Researcher: The target is a bacterial SiaC family regulatory phosphoprotein domain-containing protein.

Target sequence: MNNLSIEATKYTPRIHFQADKHHLIIEGESYPENTIAFYQEVFDWLETYLETYAEEPLTVRIKISYFNSSSSKALFDLFDMLDQSAEQGKKISVSWLYAEGDDIAQEYGEDFQMDLESLDFELIEFADGEA

Starting nanobody, numbered sequentially: DVQLVESGGGLVQPGGSLRLSCAASESSFSKRIMAWYRQGPGEQRELVAVIARRGKTDYADSVKGRFTISRDNAKNMVYLLMSNLRPEDTAVYYCNRLFREPWGQGTQVTVSS

This is the structural model for those sequences.
Amino acid sequence: MNNLSIEATKYTPRIHFQADKHHLIIEGESYPENTIAFYQEVFDWLETYLETYAEEPLTVRIKISYFNSSSSKALFDLFDMLDQSAEQGKKISVSWLYAEGDDIAQEYGEDFQMDLESLDFELIEFADGEA
Amino acid sequence: DVQLVESGGGLVQPGGSLRLSCAASESSFSKRIMAWYRQGPGEQRELVAVIARRGKTDYADSVKGRFTISRDNAKNMVYLLMSNLRPEDTAVYYCNRLFREPWGQGTQVTVSS
């Protein structure tokens, strides 16, 4: 299947999903005017990927410096999809990166992590200047 | 394992105020981001207000400046103070974690002259 690449904008994150390398990146800021429209392509791609590559290990890197409430729903749905796939045996590792001092990003990561049953989900703090 | 009881709804005139309460039974809700949602007639459930574990809040644009979410972690309670109510605020109001099942029964708010 083809890779998915969406360039970041002022209001939407960069999406870089590499099917051939089993590595997914979401980074930047997320407060799109139409969150459902922006993330629908992401979800459609991911569903196809998970159906196609049931056995290959997947790594996911999430580095979002700001996101609105509708984007938090999109992230919840994304992690729920990954958790269900991991429950069925797929090896998936998610890294949730948050900047030092970003208490809200840390709390969202902690909240997402609490409900996950099978998904490997790690919170990673990064220092100022790594951006 | 999660039980949510919303209360405090009722009939109110435009410009009026209501305070909604959400009781979470014997759960770790004090460790959760909590939110209020509403569902109007024939509409989808929408997020209204969010409160982080440590107290930071965020609101839908339609309610900013009129609604205030708060929490009492010691009592496992979440509140929504609604002021300057409008007919378009008429809905069943729900509290929950971020976008998780199950949902409570909700509490009806009706704003009518």
């Amino acid at each position: 299947m083809n890779n998915l690449s969406i360039e970041a904008t002022k209001y939407t994150p960069r999406i870089h999903f590499q099917a051939d390398k089993h590595h997914l990146i979401i980074e930047g800021e997320s407060y799109p005017e139409n969150t459902i429209a922006f993330y629908q392509e992401v979800f459609d791609w991911l569903e196809t990927y998970l159906e196609t590559y049931a056995e290959e290990p997947l790594t996911v890197r999430i580095k979002i410096s700001y996101f609105n409430s509708s984007s938090s729903k999109a992230l919840f749905d994304l992690f729920d999809m990954l958790d269900q796939s991991a429950e069925q045996g797929k090896k998936i590792s998610v890294s949730w990166l948050y900047a030092e001092g970003d208490d809200i990003a840390q709390e969202y990561g902690e909240d997402f992590q609490m409900d996950l049953e099978s998904l490997d989900f790690e919170l990673i703090e990064f220092a100022d200047g790594e951006a | 394992d999660v039980q949510l009881v919303e209360s405090g709804g009722g009939l109110v005139q435009p410009g009026g105020s209501l305070r909604l309460s959400c009781a979470a039974s014997e759960s770790s809700f004090s460790k959760r981001i909590m939110a209020w949602y509403r569902q109007g007639p024939g509409e989808q459930r929408e997020l209204v207000a969010v409160i982080a574990r440590r107290g930071k809040t965020d609101y839908a644009d339609s309610v900013k400046g009129r609604f205030t979410i708060s929490r009492d972690n010691a009592k496992n309670m979440v509140y929504l103070l609604m002021s300057n109510l409008r007919p378009e605020d008429t809905a069943v109001y729900y509290c929950n974690r971020l976008f998780r099942e199950p949902w409570g029964q909700g509490t009806q708010v009706t704003v009518s002259s």

Modeller: All structures and changes in binding here are computed, not measured.

Researcher: Which direction does predicted binding move with F99R in the binder?

Modeller: Downward. In CDR3, F99 rests against the target's helical K73 and F76. The arginine variant cannot be placed reliably, but it plausibly gives up nonpolar packing and brings positive charge near a lysine. F99 stays.

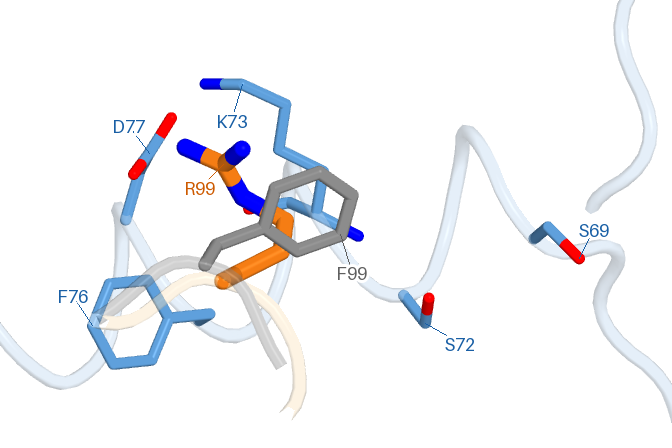
F99R overlaid on the earlier pose near target S69, S72, K73, F76 and D77, with the old side chain gray, the new orange and target residues blue. Only one of the repeated predictions is pictured each time, with dashes for its possible hydrogen bonds; the discussion ignores those that don't recur across predictions.

Researcher: Quick sanity check on R32W: gain, loss, or wash?

Modeller: A predicted loss. R32 in CDR1 forms salt bridges with target D111 and D115 and touches M114. The variant's pose is uncertain, though a neutral ring cannot supply those charge pairs, which may explain the drop. R32 is kept.

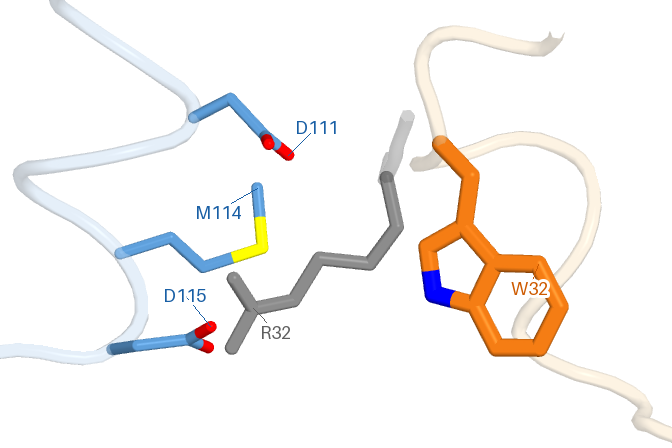
R32W beside target D111, M114 and D115.

Researcher: If I33H were the only difference from the working design, would binding remain the same?

Modeller: No, it is predicted to fall sharply. I33 in CDR1 lies against target Y108 and D111, with a backbone hydrogen bond to the latter. No dependable pose emerges for histidine, whose polar ring may suit this spot poorly. I33 remains.

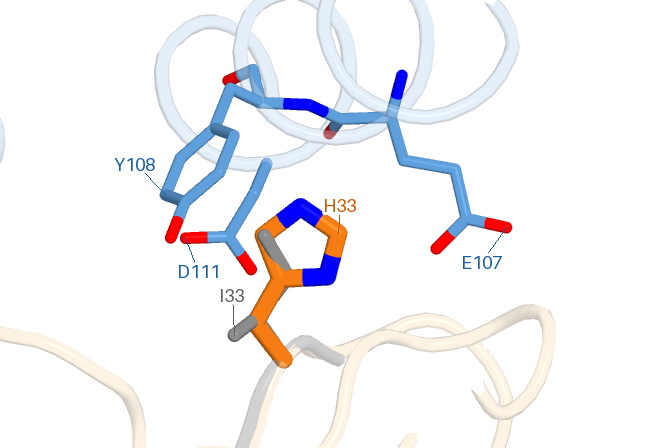
I33H overlaid on the earlier pose, with target E107, Y108 and D111.

Researcher: Would you expect I33W to make a stronger or weaker binder?

Modeller: Much weaker, by prediction, so it is dropped. The model cannot say what replaces isoleucine's contacts with target Y108 and D111. Tryptophan is hydrophobic but far bulkier, suggesting that shape matters here.

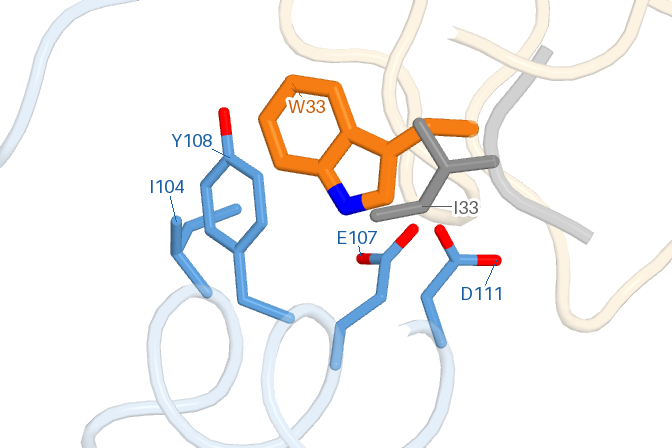
I33W among target I104, E107, Y108 and D111.

Researcher: Is R100G favourable or unfavourable for binding?

Modeller: Unfavourable, as modelled. R100 in CDR3 touches target F76, hydrogen-bonds to the backbone of D111, and pairs with the charges of D111 and D115. The variant's placement is unresolved, but glycine has no side chain to do this work and may also loosen the loop. R100 stays.

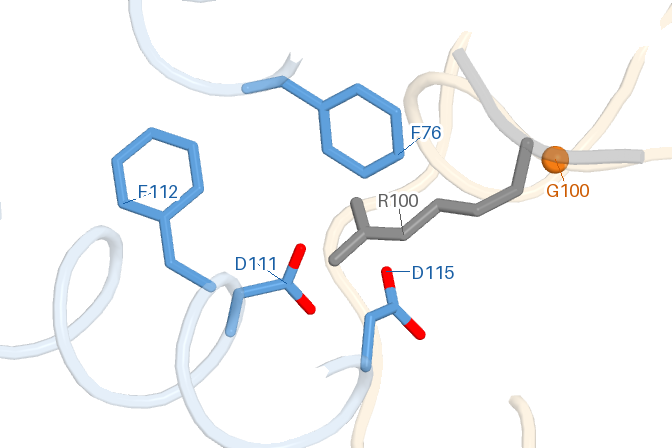
R100G with target F76, D111, F112 and D115.

Researcher: Say what K56F does to the interaction with the target.

Modeller: It greatly tightens the predicted interaction and joins the working design. This CDR2 position contacts target I104 before and after. A nonpolar isoleucine plausibly prefers an uncharged neighbour, though this step cannot separate gaining the ring from losing the lysine.

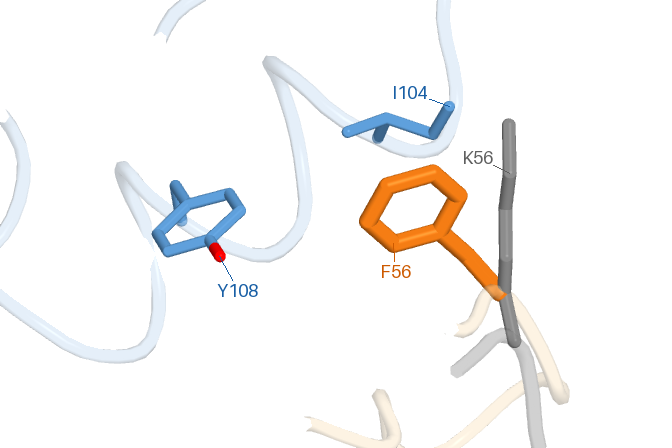
K56F beside target I104 and Y108.

Researcher: Which way does binding move with I33V?

Modeller: Steeply downward in the prediction, so I33 is retained. Valine keeps isoleucine's contacts and adds target E107. Elsewhere, binder A52 also meets E107 and binder F56 shifts from target I104 to D103. Binder R97 loses its salt bridge to target D115, and binder F99 leaves target F76. Removing one methylene seems to reseat the binder unfavourably.

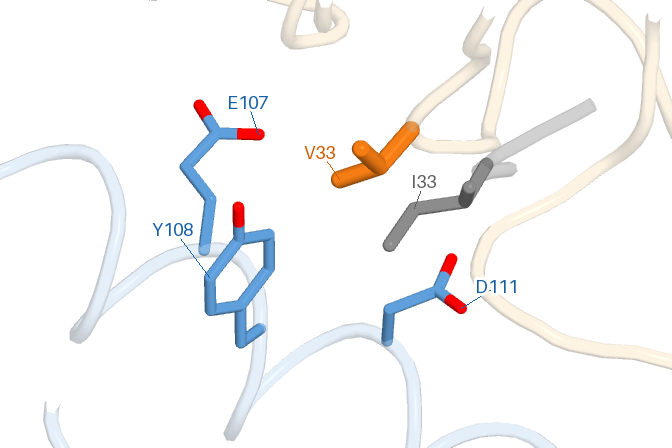
I33V with target E107, Y108 and D111.

Researcher: Is A52L a gain, a loss, or a wash?

Modeller: A computed gain, and it is carried forward. A52 in CDR2 only grazes target E107, whereas leucine lies against I104, E107 and Y108. The longer nonpolar side chain probably fills spare room along that helix.

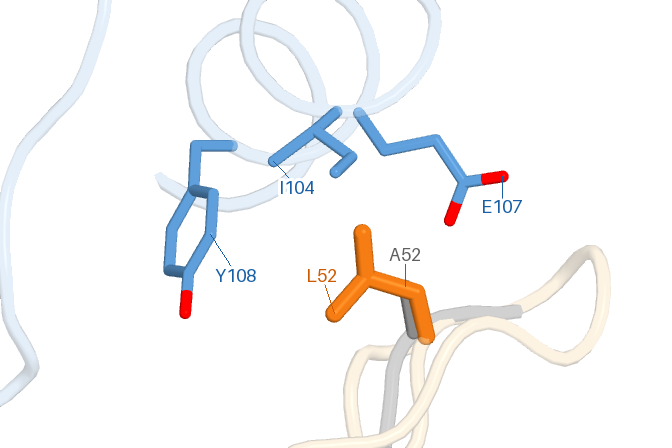
A52L beside target I104, E107 and Y108.

Researcher: With F56N as the only change to the working design, would binding remain the same?

Modeller: Yes, it is predicted to stay about level, and F56 is kept. Asparagine still touches target I104. With binder L52 present, at least, the ring seems dispensable, so the earlier gain may owe more to removing lysine.

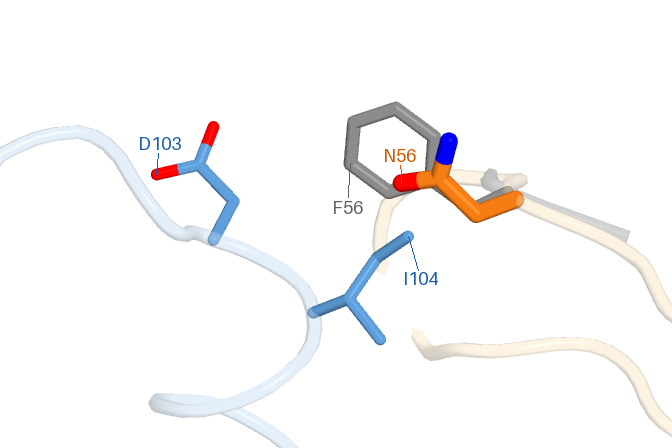
F56N near target D103 and I104.

Researcher: Would you call the R54K variant a stronger or weaker binder?

Modeller: Neither; predicted binding is comparable, so R54 stays. This CDR2 arginine forms salt bridges with target D103 and E107. Lysine keeps the first, along with the packing and backbone hydrogen bond to E107. The lost bridge apparently adds little.

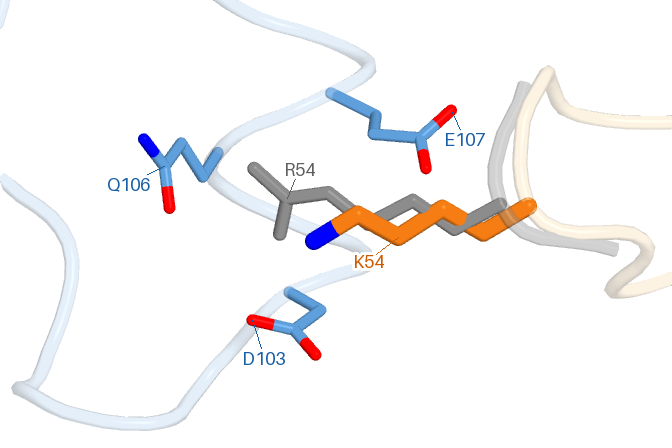
R54K with target D103, Q106 and E107.

Researcher: State whether F99L is favourable or unfavourable.

Modeller: Unfavourable for predicted binding. In the working design, F99 spans target S72, K73 and F76, while leucine no longer reaches S72. The broad aromatic ring probably covers this patch better, and it is retained.

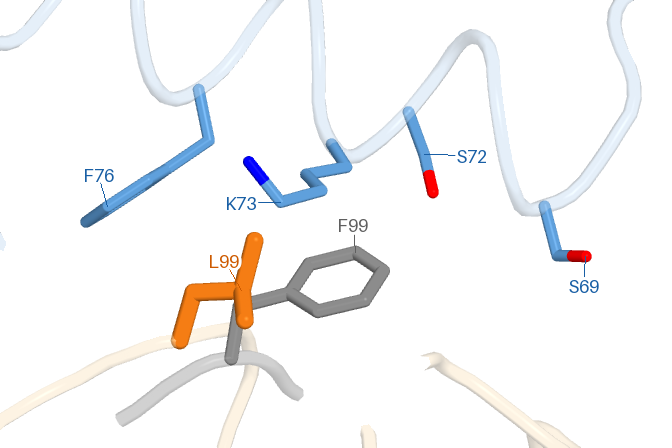
F99L beside target S69, S72, K73 and F76.

Researcher: What does R54S do to the interaction?

Modeller: Nothing notable; the modelled interaction holds. Serine gives up arginine's salt bridges and packing but keeps the backbone hydrogen bond to target E107 and adds another hydrogen bond to it. Binder I33 also gains contact with E107. Either these compensate or the charge matters little. R54 remains.

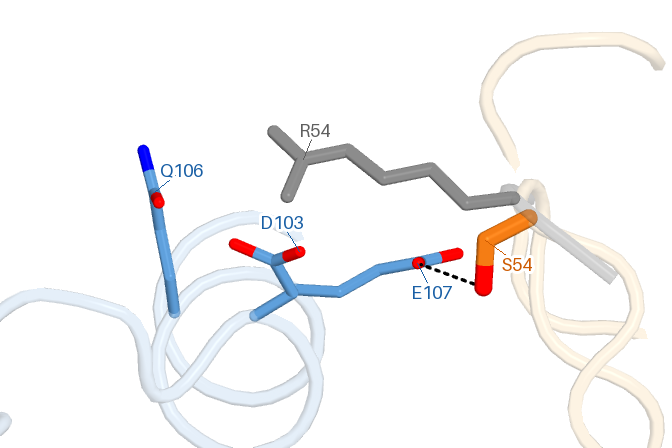
R54S near target D103, Q106 and E107.

Researcher: Where does binding go with F56H?

Modeller: Nowhere much; the prediction stays flat and F56 is kept. Histidine meets target I104 as phenylalanine does, again suggesting that several uncharged side chains can serve here.

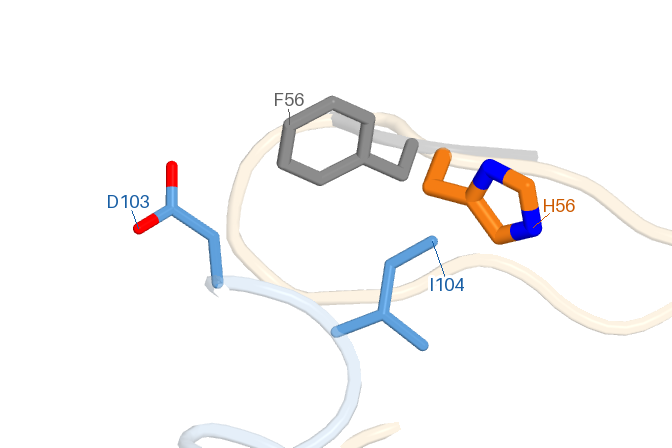
F56H with target D103 and I104.

Researcher: Quick check on R53P: gain, loss, or wash?

Modeller: A predicted gain, and it enters the working design. R53 in CDR2 has a salt bridge to target E110, plus packing and a backbone hydrogen bond with E107. Proline keeps only the packing, so the contacts do not explain the gain. Its ring might steady the loop in a useful shape.

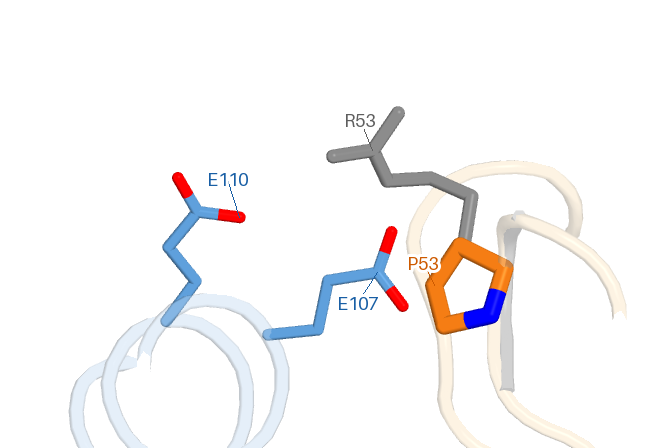
R53P beside target E107 and E110.

Researcher: If V50L were the only difference, would binding be unchanged?

Modeller: Yes, roughly, as computed. Either side chain at this CDR2 position merely brushes target Y108, so the extra bulk seems to buy nothing. Binder framework residue L47 loses contact with target S69 at no evident cost. V50 stays.

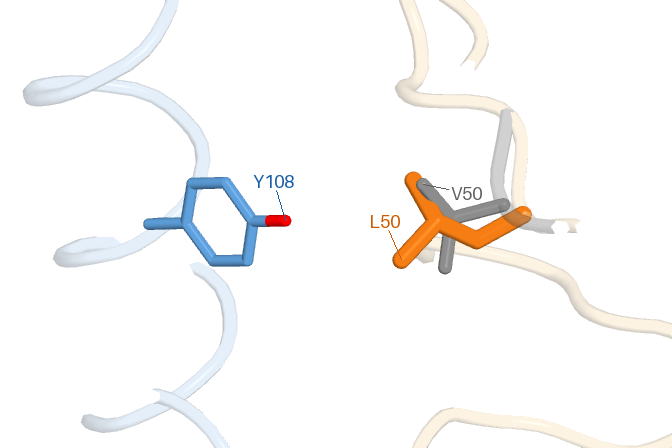
V50L near target Y108.

Researcher: Would L98K give a stronger or weaker binder?

Modeller: A far weaker one is predicted, so L98 is kept. This CDR3 leucine sits against target Y108. The lysine variant has no trustworthy pose, but replacing nonpolar packing with a charge that may be partly buried is plausibly costly.

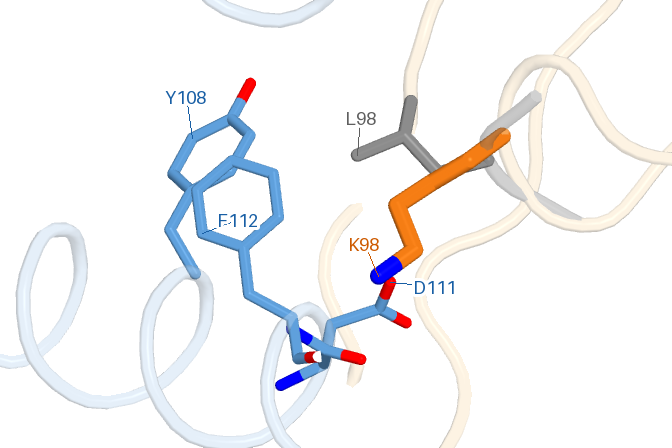
L98K overlaid on the earlier pose, with target Y108, D111 and F112.

Researcher: Which design comes out best overall?

Modeller: A52L/R53P/K56F, which has a confidently modelled interface and is predicted to bind far better than the start.

Final sequence: DVQLVESGGGLVQPGGSLRLSCAASESSFSKRIMAWYRQGPGEQRELVAVILPRGFTDYADSVKGRFTISRDNAKNMVYLLMSNLRPEDTAVYYCNRLFREPWGQGTQVTVSS

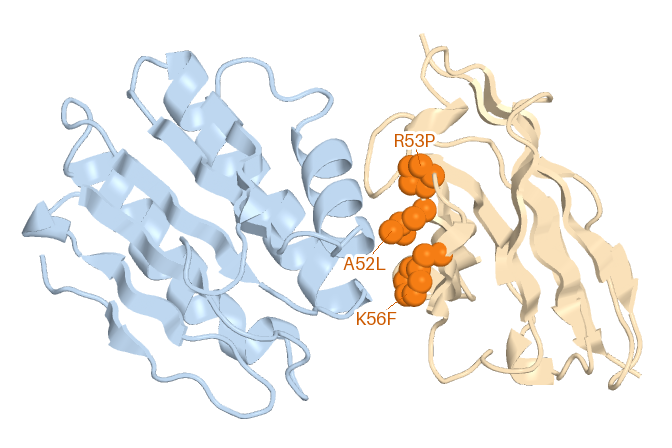
The final complex, with the target pale blue, the binder pale orange and the A52L/R53P/K56F side chains as orange spheres.

Researcher: What does this target want from a binder?

Modeller: The predictions favour closely fitted nonpolar side chains along the target helix bearing I104, E107 and Y108: isoleucine at binder position 33, and leucines at 52 and 98. They also favour phenylalanine at 99 against target S72, K73 and F76, and arginines at 32 and 100 facing the acidic patch of target D111 and D115.

In CDR2, they prefer proline to arginine at 53 and an uncharged residue at 56, where phenylalanine, asparagine and histidine fare alike. Position 54 tolerates lysine or serine, and 50 tolerates leucine.

They argue against replacing I33, even with valine, removing the arginines at 32 or 100, trimming F99 to leucine, or placing positive charge at 56, 98 or 99.